Fitting a nanobody to ribosomal silencing factor RsfS

The binder covers a surface of RsfS that combines strands bearing hydrophobic and acidic side chains with a helical patch rich in aromatics and leucines. All structures and binding effects here are computed estimates that await experimental confirmation.

Target: MPSTPKPLSQPRTRKRATSTPAHALAAQAVDAVLDKKAVDVVVMDMRDVSGVADFFVICTGESDRQIKAVAEAVREQVREASGELPWHTEGLDHLQWVLLDYVDVVVHVFEAEKRAFYDLERLWGDAPSEPVPEGGRAADIALLRRASAAETAG

Starting nanobody: QVQLVESGGGLVQAGGSLRLSCAASGRTLLIAAMGWFRRAPGKEREFVATILWPNGRTFYTDSVKGRFTISRDHAKNTVSLQMNSLRPEDTAVYYCAAVQTGGDVYSENDYGYWGQGTRVTVSA

This is the structural model for those sequences.
Amino acid sequence: MPSTPKPLSQPRTRKRATSTPAHALAAQAVDAVLDKKAVDVVVMDMRDVSGVADFFVICTGESDRQIKAVAEAVREQVREASGELPWHTEGLDHLQWVLLDYVDVVVHVFEAEKRAFYDLERLWGDAPSEPVPEGGRAADIALLRRASAAETAG
Amino acid sequence: QVQLVESGGGLVQAGGSLRLSCAASGRTLLIAAMGWFRRAPGKEREFVATILWPNGRTFYTDSVKGRFTISRDHAKNTVSLQMNSLRPEDTAVYYCAAVQTGGDVYSENDYGYWGQGTRVTVSA
């Protein structure tokens, strides 16, 4: 009689331990930064130019107080919407460039001067990018709509 | 979480050249810049050169300008330091380092990831 359960046939991967689709996570982050009035919000589709993340969400805060509020809003609203927490966070000590790393989605909250200095969009200029339109929300971002159905199958 | 491994150090005569290499592994999209610091015997560690990961801009300390060239290879996740016209004063342990977000590329304290170092000795 086979009474011993078989061991798992493949190792667990950290990227598949959370089930929130990347475009949904990015959409939650976009709406969170907009709720705190971040400006120049851009979504970059990293999937065809990088193997490490699916999307960047990039935005600007106009003061260190606003940058902190934006980062906290992302963390709180993403947690409320999907239970996700950042795997890693950097930059909270200086509030000039805060990074919230959700593995598939990386959120960048910059002060304007640091954003211009590093110019992430130039390095990744081949990546499709889409600004949030004036008065818009995550639902207005075409890059985030189509991938939703494909991610739920995986 | 990024790991940095240097290679290419050694002994060379004054006027000679060496090429240092640094391989980054792990989550390299989080690196804003990679560069080199050095520590000569009895001295504090000092900035040598850095290259911004997003746009490739380069920065050098004055004493190495025109002699050292920093470059990156996106496909290999490596940074190289070509060191020409070496002087005995360039003798040091050279450390690869990476700037995390919010950092000043010249400030040692803003580099959050470090290699173990590779020794360069320039004989007279």

Numbering runs sequentially along each chain, without an antibody scheme.

Q: Would you expect L29Y, L30I and N55M to loosen the starting binder's hold?

A: Yes, the predicted hold is far looser. Originally, CDR1's Leu29 and Leu30 meet the target's Val52, Phe56 and Leu99, while CDR2's Asn55 hydrogen-bonds to the target backbone at Phe117 and Tyr118. The variant cannot be placed reliably, so no single change can be blamed.

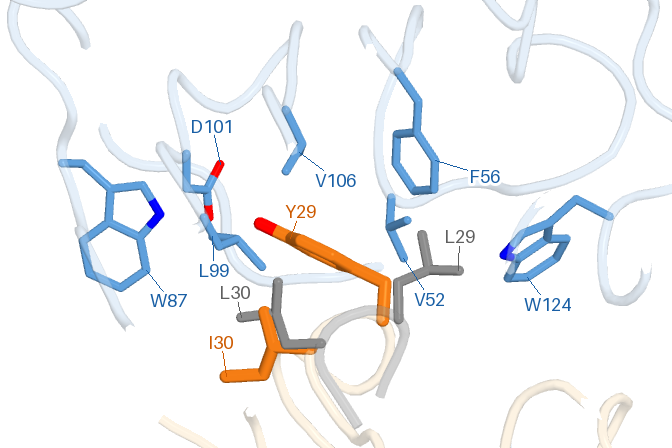
L29Y and L30I, with old side chains gray, new ones orange, and target residues including Val52, Phe56 and Leu99 blue. These views use one predicted model apiece and draw its polar contacts as dashes; the text follows the consensus of the predictions, so the two can differ.

Q: Do Q100R and T101V tend to improve or spoil binding?

A: They improve predicted binding and are carried forward. In CDR3, Arg100 adds a salt bridge to target Glu90, which neutral glutamine only touched. Val101 gives up threonine's hydrogen bond to the target's Trp97 backbone but lies against Glu90, Trp97 and Leu99. Charge pairing and hydrophobic fit may both contribute.

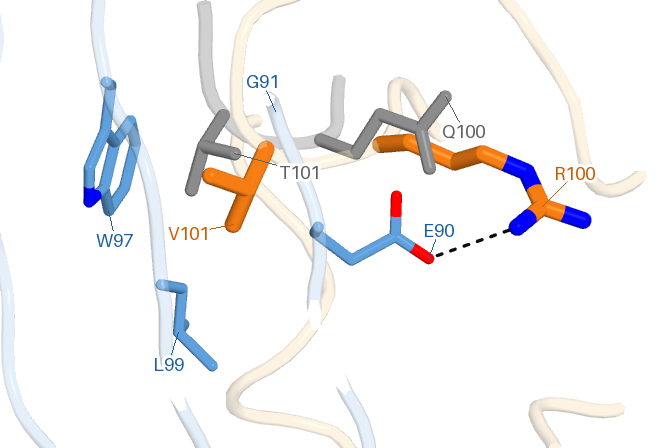
T101V and Q100R beside target Glu90, Trp97 and Leu99.

Q: Tighter or looser binding after P54Y and V101M?

A: Looser than the best design so far, by prediction. Binder Tyr54 reaches target Phe56 but loses proline's contact with Tyr118 and its backbone hydrogen bond to Leu123. Binder Met101 loses target Glu90. The nanobody shifts, perhaps to accommodate the larger side chains.

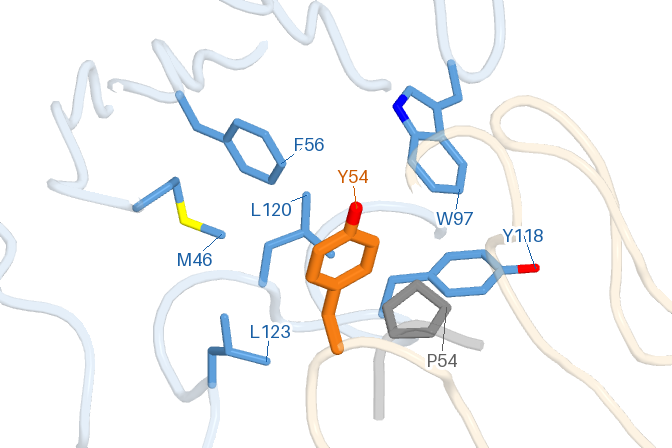
P54Y among target Phe56, Tyr118, Leu120 and Leu123.

Q: Is binding diminished in the design with N55S and F59V?

A: Yes, computed binding is diminished. Binder Ser55 has a backbone hydrogen bond to target Tyr118 but lacks asparagine's side-chain bonds. Binder Val59 seems too short to reach target Phe117 as phenylalanine did. The backbone bond from binder Pro54 to target Leu123 also disappears.

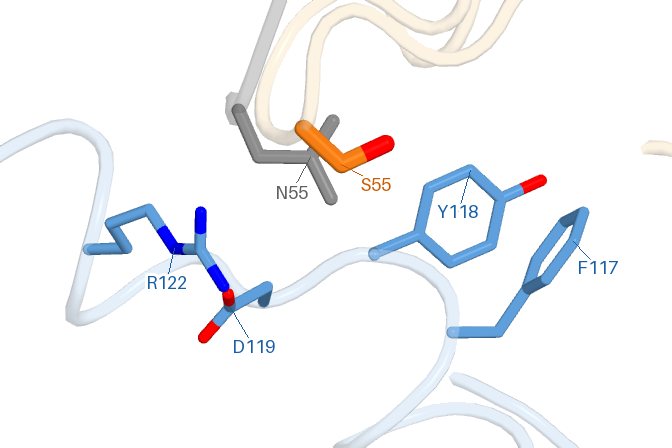
N55S near target Phe117, Tyr118 and Asp119.

Q: I'm curious: do L52I and V101L leave the target more firmly bound than the best design so far does?

A: No, much less firmly in the model. Binder Ile52 still meets target Phe117 and Tyr118, while binder Leu101 keeps valine's partners and adds a backbone hydrogen bond to target His94. The nanobody moves, but the contacts do not explain the loss.

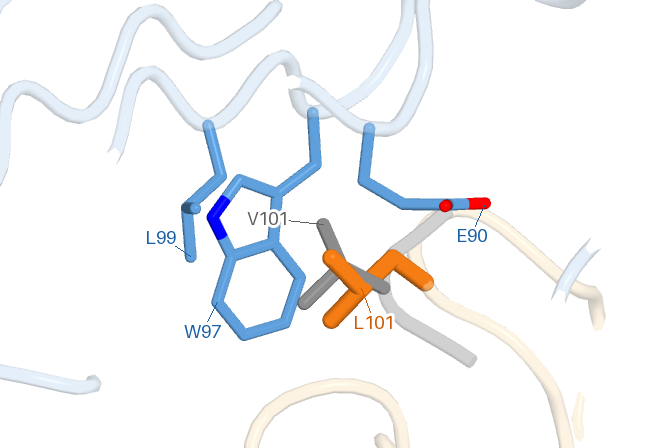
V101L beside target Glu90, Trp97 and Leu99.

Q: Could you say whether L29F, N55G and R100F are favourable together?

A: They are predicted to be strongly unfavourable, and no dependable binding arrangement emerges. Binder Phe100 cannot form the salt bridge to target Glu90, and binder Gly55 has no side chain for hydrogen bonding. A ring replacing binder Leu29 may crowd target Val52, Leu99 and Val106.

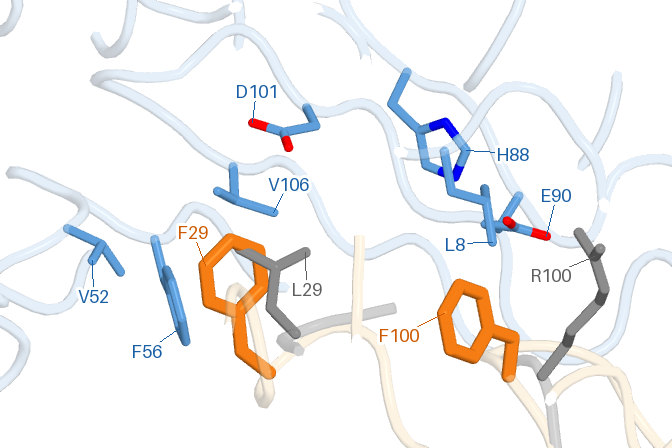
L29F and R100F with target Val52, Phe56, Glu90 and Val106.

Q: Would you expect L29V and Y106F to loosen the hold?

A: No, they tighten the modelled hold, and both are kept. Binder Val29 retains target Val52 and Val106 while exchanging Leu99 for Phe56. Binder Tyr106 had no lasting contact, whereas Phe106, without the hydroxyl, rests against target Phe117. Either hydrophobic fit could outweigh the loss of binder Pro54's backbone bond to target Leu123.

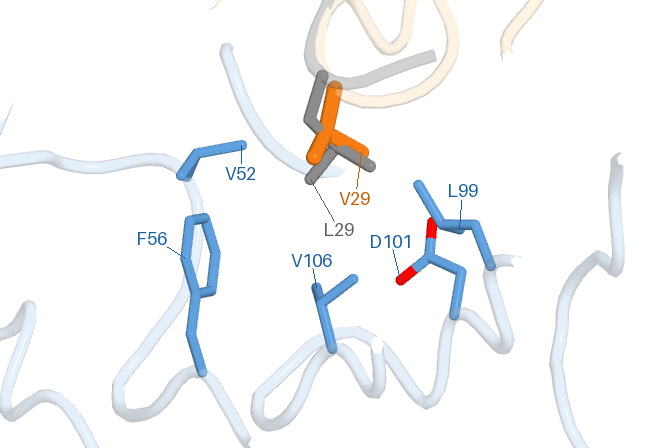
L29V among target Val52, Phe56, Leu99 and Val106.

Q: Could you tell me whether V29Y and A32V improve or spoil binding?

A: They badly spoil predicted binding, leaving the nanobody's placement uncertain. Binder Val29 sat among target Val52, Phe56 and Val106, and binder Ala32 against target Tyr118. Both changes add bulk where room may be scarce.

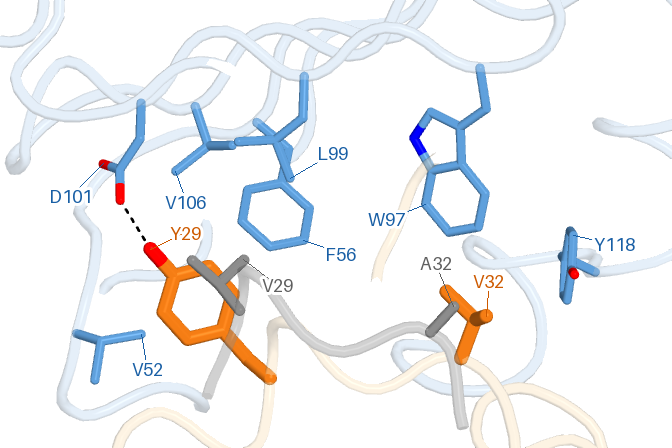
V29Y and A32V with target Val52, Phe56, Trp97 and Tyr118.

Q: Tighter or looser after R27N, P54V and V101M?

A: Far looser, as computed. CDR1's Arg27 formed a salt bridge with target Asp101 and hydrogen bonds to the Val52 and Val103 backbones. The short, neutral asparagine merely grazes target Arg12 and Trp87. As the nanobody repositions, its Val54 loses target Tyr118 and its Met101 loses target Glu90, so the blame may be shared.

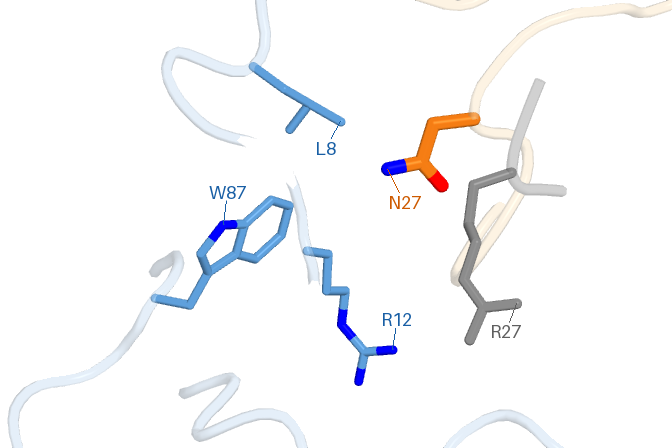
R27N near target Arg12 and Trp87, with the old binder laid onto the new pose.

Q: Is binding diminished with V29L, R100F and F106G?

A: Yes, predicted binding is greatly diminished. Binder Phe100 only brushes target Glu90, with no salt bridge, and binder Gly106 has no ring to offer target Phe117. Binder Leu29 loses target Phe56, though leucine served in earlier designs and probably matters less.

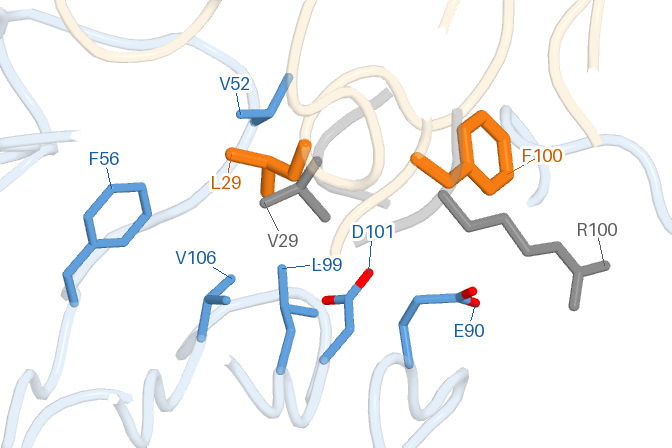
V29L and R100F with target Val52, Phe56 and Glu90.

Q: I wonder, do L30S, T58A and G103N hold the target more firmly than the best design so far?

A: Yes, more firmly by prediction, and all three are carried forward. Binder Ser30 trades leucine's packing against target Trp87 and His88 for glancing contacts. Binder Ala58, like threonine, has no steady partner, and binder Asn103 skims target His94 and Tyr118. Binder Val105 now meets target Tyr118, which may help, but the contacts offer no clear explanation.

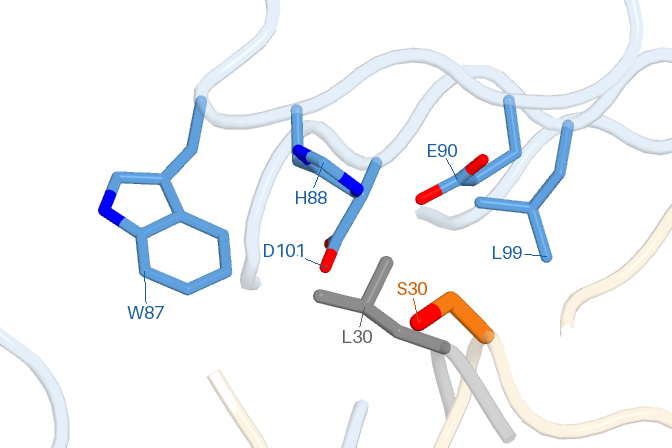
L30S beside target Trp87, His88, Glu90 and Leu99.

Q: May I ask whether R27K and G102Q are favourable changes?

A: They are computed to be highly unfavourable, with no trustworthy complex. Lysine keeps the charge but may not reproduce binder Arg27's bonds to target Asp101, Val52 and Val103. Glutamine also adds bulk where binder Gly102 lay near target Gly91, His94 and Trp97.

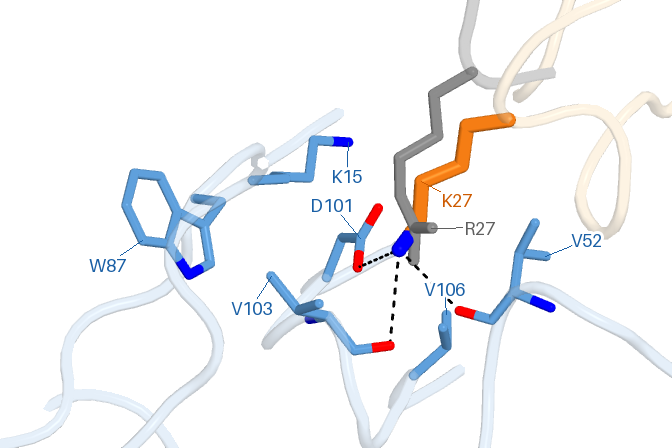
R27K among target Val52, Trp87, Asp101 and Val103.

Q: Would you expect R100Y and V105W to loosen the hold?

A: Yes, the predicted hold loosens greatly. Binder Tyr100 touches target Glu90 but cannot pair with its charge. Binder Trp105, despite its size, hardly engages target Phe117 and Tyr118, where valine fitted. The binder's Phe59 and Phe106 also lose target Phe117, suggesting a disrupted aromatic cluster.

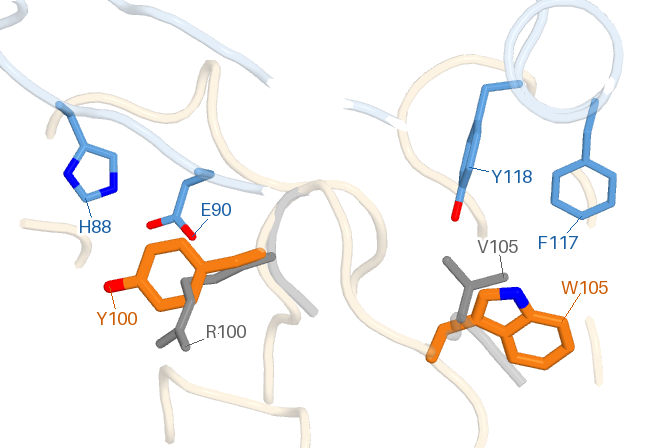
V105W and R100Y with target Glu90, Phe117 and Tyr118.

Q: Do V105A and F106P tend to improve or spoil binding?

A: They severely spoil modelled binding. Neither new residue stays in contact with the target, and the nanobody shifts. The likely cost is CDR3's hydrophobic cover over target Phe117 and Tyr118, though proline may also reshape the loop.

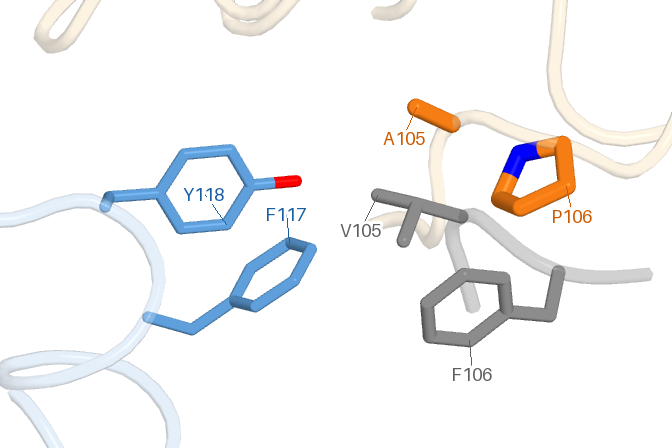
V105A and F106P beside target Phe117 and Tyr118.

Q: Tighter or looser after N55G and R57S?

A: Neither, really: predicted binding is about the same, so the changes are not kept. Binder Gly55 loses asparagine's side-chain bonds, but its backbone bonds to target Tyr118 and Arg122. Binder Ser57 also hydrogen-bonds to target Arg122, whereas arginine only grazed target Phe117. Gains and losses may cancel.

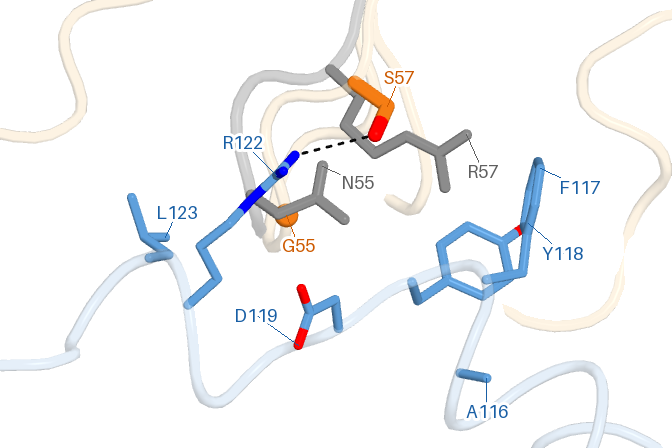
N55G and R57S near target Phe117, Tyr118 and Arg122.

The best design overall carries L29V, L30S, T58A, Q100R, T101V, G103N and Y106F. It is predicted to bind far better than the start, with a confidently modelled interface.

Final sequence: QVQLVESGGGLVQAGGSLRLSCAASGRTVSIAAMGWFRRAPGKEREFVATILWPNGRAFYTDSVKGRFTISRDHAKNTVSLQMNSLRPEDTAVYYCAAVRVGNDVFSENDYGYWGQGTRVTVSA

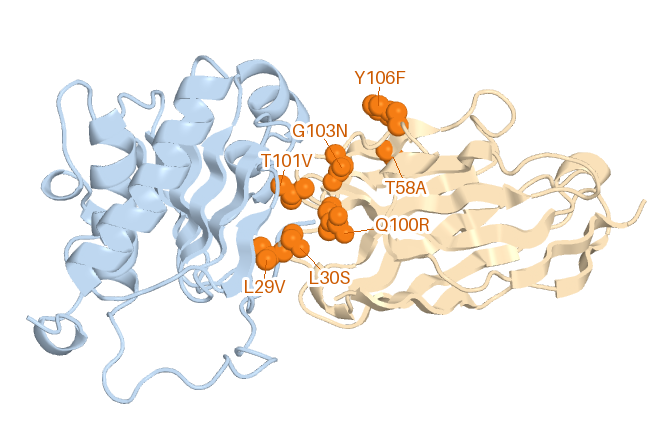
The final complex, with the target pale blue, the binder pale orange and side chains that differ from the start as orange spheres.

The predictions favour arginines at binder positions 27 and 100, paired with target Asp101 and Glu90. They favour compact hydrophobic residues at binder 29, against target Val52, Phe56 and Val106, and at binder 101, against target Trp97 and Leu99. Around target Phe117 and Tyr118, they favour a nonpolar cover from the binder's Ala32, Leu52, Pro54, Phe59, Val105 and Phe106, with hydrogen bonds from position 55, where glycine can serve alongside Ser57.

Because the changes came in groups, lessons about single positions remain inferences. Still, the predictions argue against replacing either arginine, putting aromatics at binder position 29, enlarging Pro54, Val101 or Val105, or stripping away the cover over target Phe117.